# Binder design against RhaS from *Photobacterium damselae*

Target, the HTH-type transcriptional activator RhaS: MNLPSHFEGLLADHHQLESLFDHSYYFSLDLQAQTLIQALSTELSSAPNDLLLSQSCSNMLLCSLQRHIQDPHKHVNHRLNMDHLDLYIESHLSTKISVSELAGSAFLCDSQFFLLFKQQVGMTPHQYVLHKRLHRAKHLLIHSQLSLMEISQHCGFASQSSFTQSFSRLFSISPARFRKMA

Starting design, a 93-residue minibinder: GRIRASPFSTEEQAEEIGRALAFLLLHLLKLEFGDNAPVAVAVAVPPDPDTPDDPDERRYDVFLTIARAESQAEVEAAAEEERREAEEARRRQ

Modelled complex:
Amino acid sequence: MNLPSHFEGLLADHHQLESLFDHSYYFSLDLQAQTLIQALSTELSSAPNDLLLSQSCSNMLLCSLQRHIQDPHKHVNHRLNMDHLDLYIESHLSTKISVSELAGSAFLCDSQFFLLFKQQVGMTPHQYVLHKRLHRAKHLLIHSQLSLMEISQHCGFASQSSFTQSFSRLFSISPARFRKMA
Amino acid sequence: GRIRASPFSTEEQAEEIGRALAFLLLHLLKLEFGDNAPVAVAVAVPPDPDTPDDPDERRYDVFLTIARAESQAEVEAAAEEERREAEEARRRQ
């Protein structure tokens, strides 16, 4: 008997498998699920080129994962760990910070991260990073003798002009004037 | 995408299950998408920085990264960075 080379009905929804590339999943694996995963890995390792064994192990894995999947919003629905995010942001302020890197550090896909971040923090991740840079600059204006150019570089701005513009927009006063009045 | 699996009582348990899961997922994805669409699965076991020093109270998670090969080199670089970050976190403990 020839088995089909593609068990579309048995290997779960093809769209569901494609989602592994674009979405994040959380699985709560009890001891029984862990034992099954180890056993399947052992069986497949002994005969990795056996197509029927490969398909059977894959189907059992998918069934087990499906039964142990957790709602990613429920698991992270309470709070982002802002201490971890802030540490990452502060250590990278002088360089490029991508939203994908932030989401990855929180173990979320981009869309889940944007949603939760906006809900918890009240602004987009890009706005938050900009605010962090400007507040660090404000601190440096008061507590250091660094020039405006040096401050803009320390805080990751592309130019002193963009720094001045962003600072003035947020604080309603230029950096130079702020320093004189502080 | 990313897969998080938890909880594990020891780092060794997390590593064993993470590697087994990565092996199975790689085979599954190769069955479904073939060798013409290369796929990488990488595993990281970063401890939570807030995890207590007491081994009996520690919890470990496993993270897997699954990516398509417009950038197999990018997937491998990201996996290496995650392994490096996990190793740094272990050293801080």

The binder's first strand, residues 1 to 6, runs along the target strand spanning Y25 to L29, joined to it by backbone hydrogen bonds. Its first helix lies across a largely hydrophobic surface that includes target L17, F21, I37, L40, L44 and L61, bordered by polar Q34, Q38, S54 and S58.

All structures and outcomes here are computed, with each change judged by a prediction model's interface score rather than by experiment. Each mutant is built on and compared with the reference, the best design up to that point.

## R2K + R4E

This mutant is far inferior by the score. In the reference, binder R2 and R4 make backbone hydrogen bonds to the target strand, and R4 also lies against target Y26. Neither replacement keeps a lasting contact, and the binder moves, losing its G1 and I3 contacts too. Strand pairing appears sensitive to the side chains it carries, though the two changes cannot be separated.

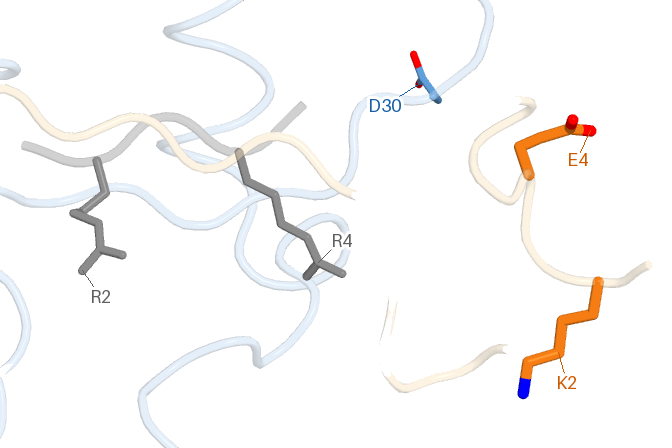
R4E and R2K near target D30, with the old binder laid onto the new pose; old side chains are gray, new ones orange and target residues blue. Each close-up shows one of several predicted models, with close polar atoms joined by dashes; the description keeps to bonds found in a majority of the models.

## L24I + E32L

The pair is predicted to be very damaging. Binder I24 touches the same target residues as the leucine did (I37, L40, S41 and L61), and L32 still meets target L17. Binder L21 loses target L65, but the contacts hardly explain so large a drop. Isoleucine, which branches close to the backbone, may fit this helical position less well.

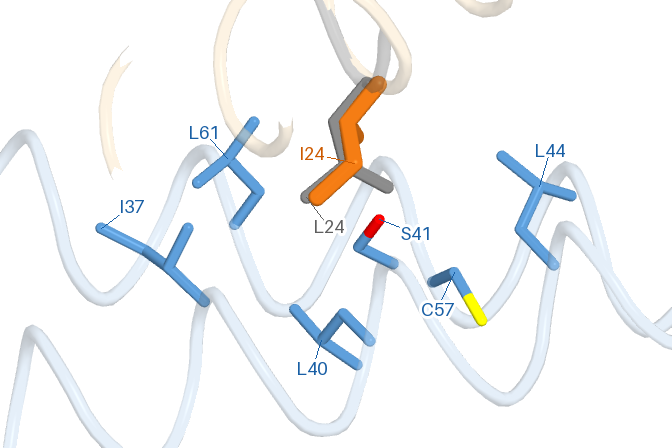
L24I among target I37, L40, S41, L44, C57 and L61.

## R2S + L29V

The mutant ranks lower. Binder S2 retains the backbone bond to target Y25, while the shorter valine at 29 only grazes target F21, which the leucine covered. The binder also moves, giving up the bond from its S6 to target L29 and the contact from its L21 to target L61. Poorer coverage of F21 is one plausible cause.

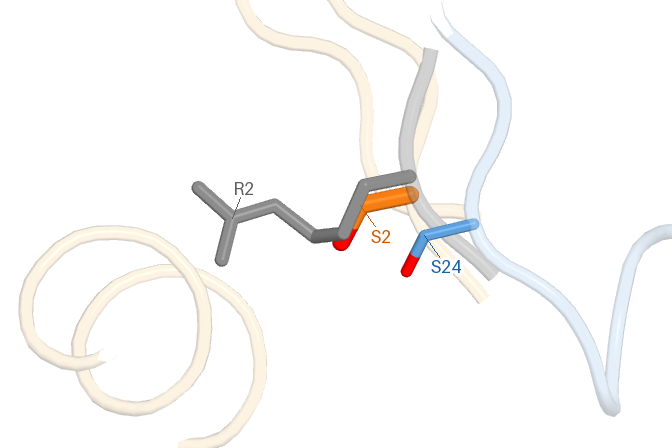
R2S near target S24, with the old binder laid onto the new pose.

## I17Y + F33G

Binding is predicted to be much worse. Binder F33 sat against target H14, L17, E18 and F21, and glycine leaves that patch without its partner. The bulky Y17 keeps target Q34 and trades Q38 for L29 and I37, while binder S6 loses its strand pairing and Q13 its hydrogen bond. Either the missing ring or the added one could be responsible.

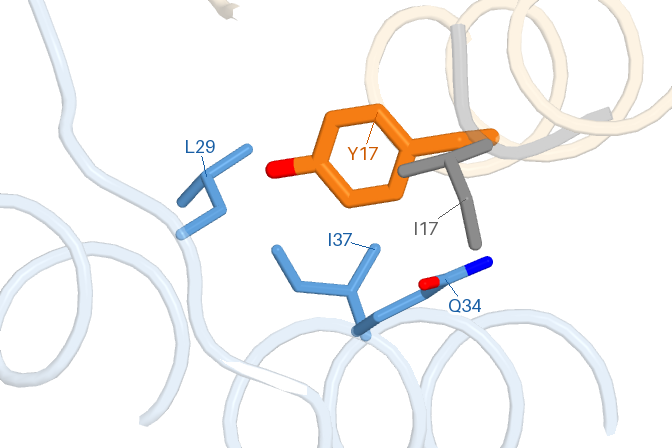
I17Y beside target L29, Q34 and I37, with the old binder laid onto the new pose.

## R4D + L24I

These changes are predicted to be strongly deleterious. Binder D4 makes none of the arginine's contacts with target Y25, Y26 and F27, and G1 and R2 come unpaired as well. In the displaced complex, binder V62 bonds to the backbone of target F27, and I24 exchanges target I37 for L44. Both acidic replacements at 4 have now accompanied loss of the original pairing, which suggests that arginine helps hold the strand in place.

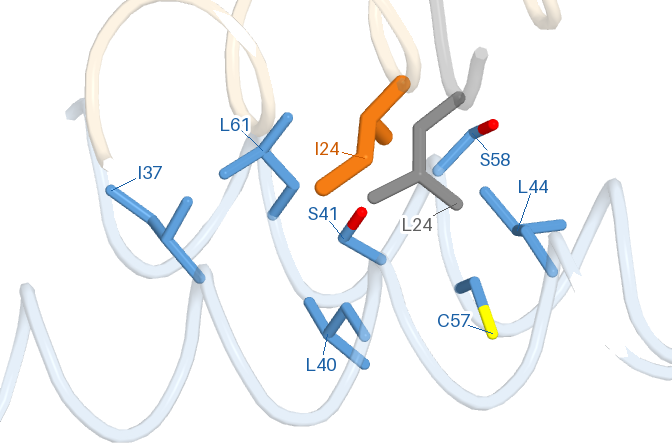
L24I with target I37, L40, S41, L44, C57, S58 and L61.

## G1L + H27F

This mutant ranks far lower, and the model cannot place it reliably, so its contacts are unknown. In the reference, binder G1 bonds to the backbone of target L20 and F21, and H27 rests against target L44. Both changes add hydrophobic bulk, and either might crowd its site.

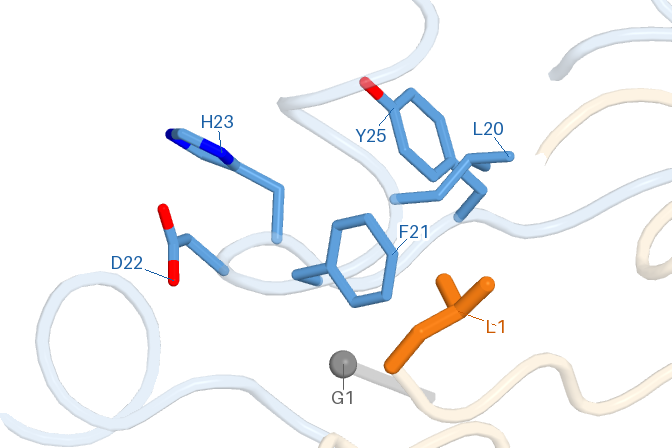
G1L near target L20, F21, D22, H23 and Y25, with the mutant laid onto the earlier design's pose.

## A5P + F33Q

The score drops steeply with this pair. Binder position 5 loses target L29, and G1 and R2 come unpaired as the binder moves. Proline lacks a backbone NH and fits poorly in most strands, so it is a likely contributor. Binder Q33 hydrogen-bonds to target E18 and still touches F21, but lacks the phenylalanine's contacts with H14 and L17.

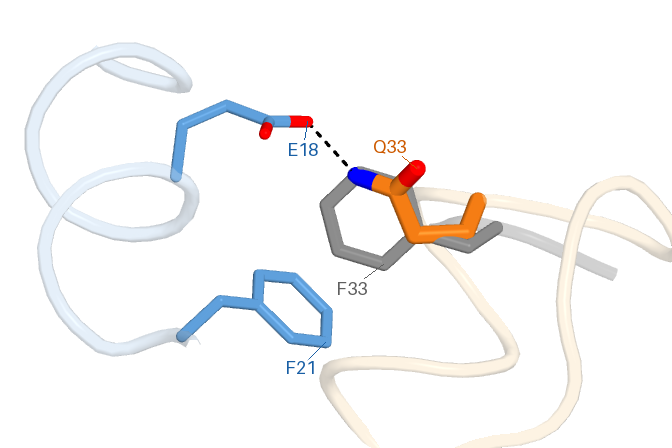
F33Q beside target E18 and F21, with the old binder laid onto the new pose.

## I3M + F8W

The mutant is predicted to bind far worse, and it adopts a different pose. Binder I3 lay against target F27, whereas M3 finds no consistent partner. Binder F8 rested on target Q34, but W8 only brushes Q34 and L29. Flexible methionine may support the strand less well than isoleucine, or tryptophan may be too large for its place.

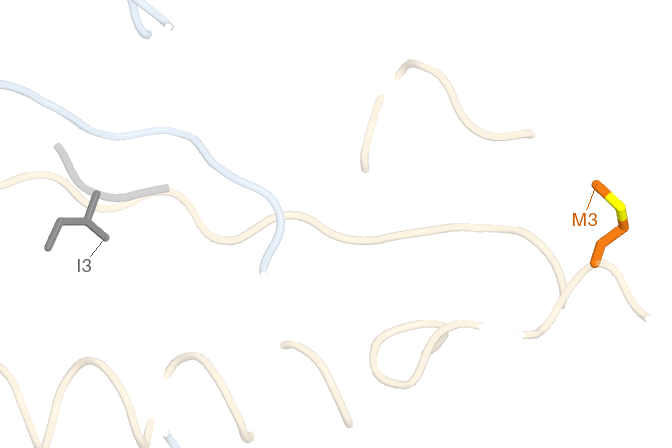
I3M, with the old binder laid onto the new pose and no target residue close enough to draw.

## H27N + D35P

This pair is predicted to be advantageous and becomes the reference. Binder N27 keeps the histidine's contact with target L44 and adds hydrogen bonds to target S54, including its backbone, and to S58. A compact amide that can both donate and accept hydrogen bonds suits these serines, and it is the likelier source of the gain. Binder position 35 is off the interface before and after, although proline could help by stiffening its loop. The binder settles a little differently, and its L21 leaves target L65.

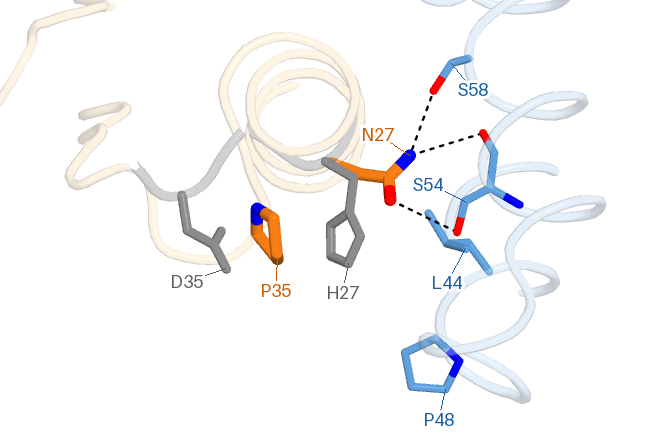
H27N and D35P, with target L44, P48, S54 and S58.

## R2K + R68N

The mutant is inferior to the new reference by the score. There, binder R68 forms a salt bridge with target E18 and lies against F21. The shorter, uncharged N68 loses the bridge and scarcely reaches the ring. Binder K2 keeps the backbone bond to target Y25 but drops the one to H23. Losses at either position could account for the decline.

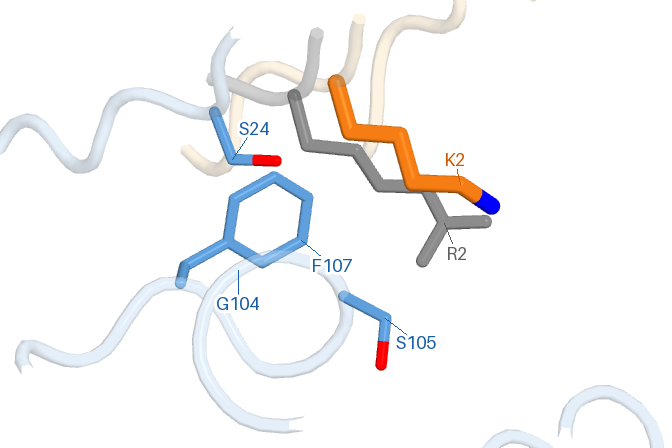
R2K near target S24, G104, S105 and F107.

## E16R + V62A

The changes are predicted to be beneficial, and this mutant takes over as the reference, retaining H27N + D35P. Binder R16 hydrogen-bonds to target Q38 just as the glutamate did, since a glutamine amide can partner either charge. Binder position 62 has no regular target contact as valine or alanine. With a shift in placement, binder I3 gains target Y25 while R2 loses its bond to target H23. The contacts offer no clear reason for the gain.

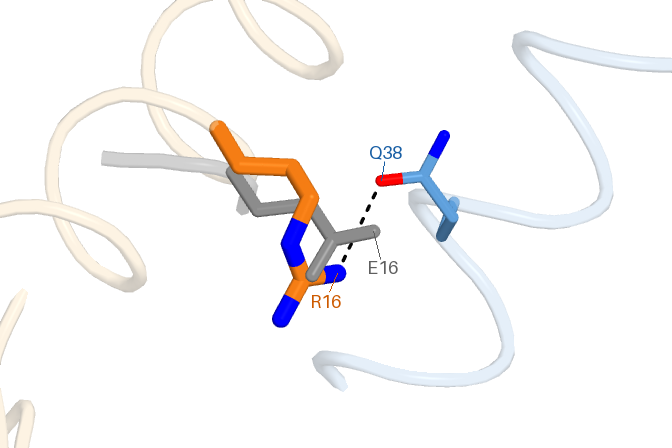
E16R beside target Q38.

## S6A + R59M

This combination ranks far lower and yields no trustworthy model of the complex. In the reference, binder S6 hydrogen-bonds to target Y26 and pairs through its backbone with F27 and L29, while binder R59 sits in a loop with no persistent target contact. Alanine removes the hydroxyl and methionine removes a charge, but this mutant cannot show which matters.

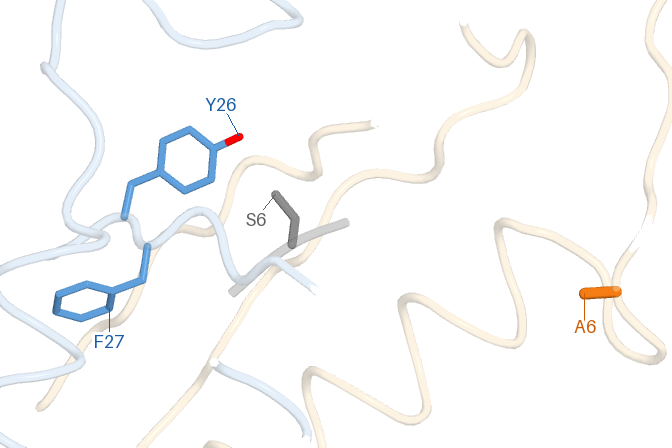
S6A near target Y26 and F27, with the mutant laid onto the earlier design's pose.

## S6A + A69G

The pair is predicted to be neutral, and the reference stays. Binder A6 keeps the backbone pairing with target F27 and L29 and touches Y26 without a hydrogen bond. Binder position 69 remains off the interface. Elsewhere, binder E32 and F33 pick up target H14, and I3 loses target Y25. The serine hydroxyl thus looks dispensable, and the preceding drop more likely involves R59M or that particular combination.

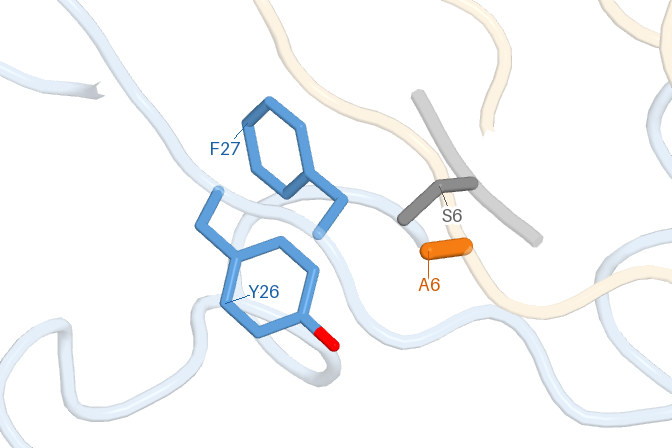
S6A beside target Y26 and F27.

## V43L + E57D

The ranking is essentially unchanged, so neither change is kept. Binder positions 43, in the second strand, and 57, in a loop, make no sustained target contact in either form. Binder A20 gains a contact with target I37, with no evident benefit.

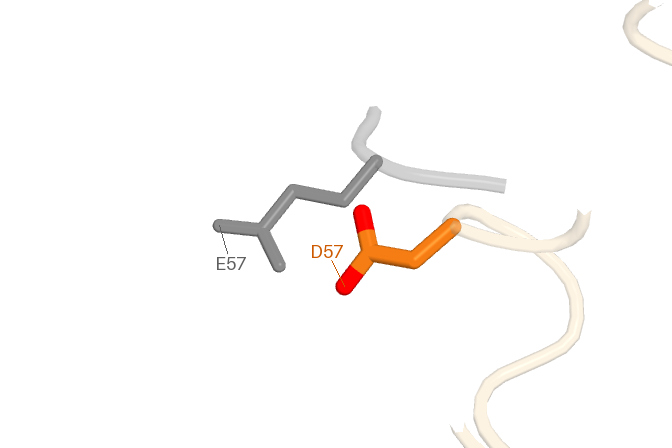
E57D, with no target residue close enough to draw.

## P49V + A89D

Both are predicted to be tolerated, without displacing the reference. Binder P49, in a loop, only skims target N81, and valine loses that touch. Binder position 89, in the second helix, is away from the interface before and after. The binder shifts, but these positions seem to contribute little.

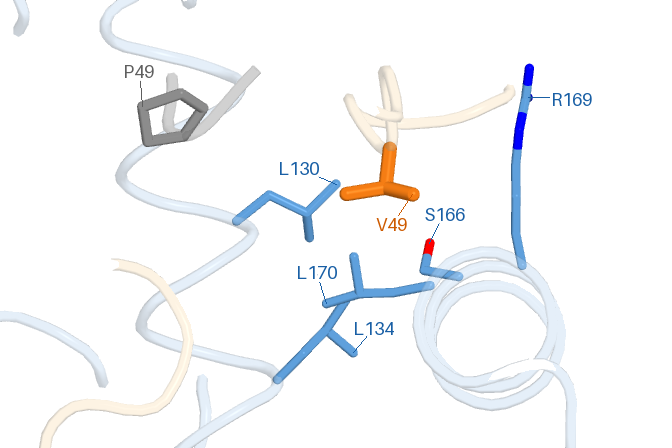
P49V near target L130, L134, S166, R169 and L170, with the old binder laid onto the new pose.

## L25F + R59Y

This mutant is predicted to bind about as well as the reference, which is retained. Binder F25 meets target L20 and L65 in place of L61, and binder L21 also loses L61 as the complex adjusts. Binder Y59 reaches target F114, and binder P52 reaches target H126. Gains and losses may cancel. Arginine at 59 is evidently not essential, which leaves the S6A + R59M result unexplained.

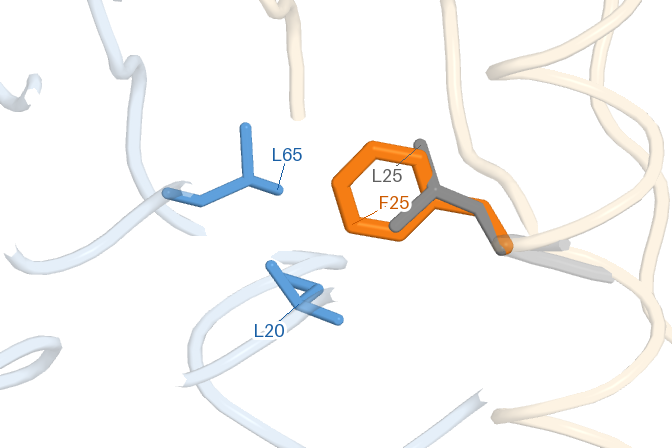
L25F beside target L20 and L65, with the old binder laid onto the new pose.

## A5I + E82D

The score is level with the reference, and the changes are not carried forward. Binder I5 keeps the alanine's contact with target L29 and extends to F27, while binder L25 loses target L61. Binder position 82 stays off the interface. Position 5 therefore has room for a larger residue that suits a strand, in keeping with the idea that proline's problem is its backbone.

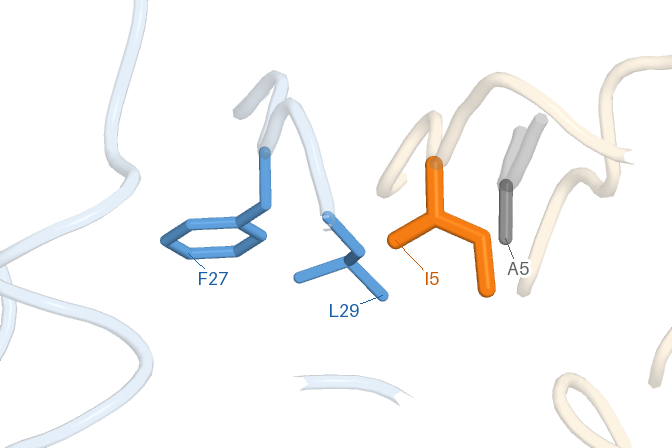
A5I against target F27 and L29.

## S6I + L28S

The pair is predicted to be deleterious, so the reference stands. Binder I6 keeps the backbone pairing but loses the bond to target Y26. Binder L28 lay among target L17, S58 and L62; serine hydrogen-bonds to S58 but abandons both leucines. As the binder moves, its N27 loses the hydrogen bonds to the side chains of target S54 and S58, and its I3 leaves target Y25. Since S6A was tolerated, L28S is the stronger suspect, though isoleucine's bulk at 6 may also matter.

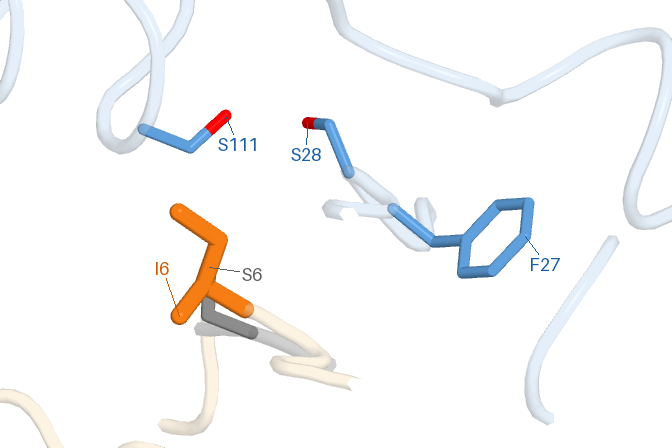
S6I near target F27, S28 and S111, with the old binder laid onto the new pose.

## The final design

The best design carries E16R + H27N + D35P + V62A. It ranks higher than the starting design, and its interface is modelled with confidence.

Final sequence: GRIRASPFSTEEQAERIGRALAFLLLNLLKLEFGPNAPVAVAVAVPPDPDTPDDPDERRYDAFLTIARAESQAEVEAAAEEERREAEEARRRQ

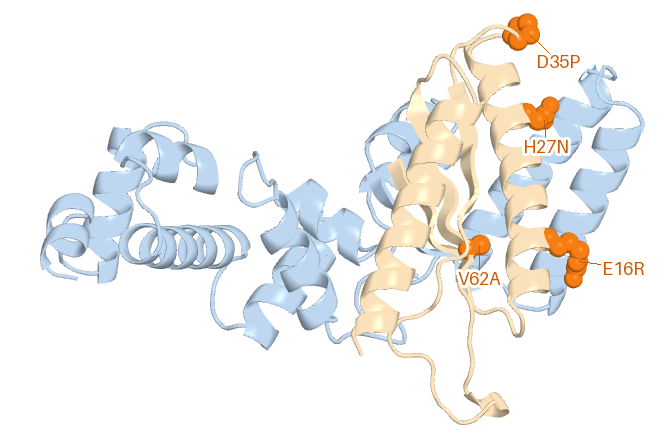
The final complex, with the target pale blue, the binder pale orange and the side chains that differ from the start as orange spheres.

## What this target wants from a binder

Every mutant carries two changes, so preferences at single positions remain inferences.

The predictions favor an intact binder strand paired with target Y25 to L29. Keep G1, R2, I3 and R4, with F8 just beyond them against target Q34. Avoid acidic residues at 4 and proline at 5. Alanine or isoleucine serves at 5, and serine or alanine at 6.

On the first helix, the predictions favor leucine at binder 24, against target I37, L40 and L61, and at 28, against target L17 and L62. Binder L21, F23 and L31 add further packing but were never varied, and position 25 accepts leucine or phenylalanine. Around target F21, retain binder L29, F33 and R68: every mutant that shortens one of these or removes the F33 ring ranks lower. Also avoid isoleucine at 24 and, more tentatively, tyrosine at 17.

At the polar border, the predictions favor asparagine at binder 27, facing target S54 and S58, and hydrogen-bonding side chains such as binder Q13 and R16 facing target Q34 and Q38. Binder P35 and A62 are worth keeping, though their own contributions are unknown. Polar residues appear most useful where they add hydrogen bonds while leaving the hydrophobic surface covered.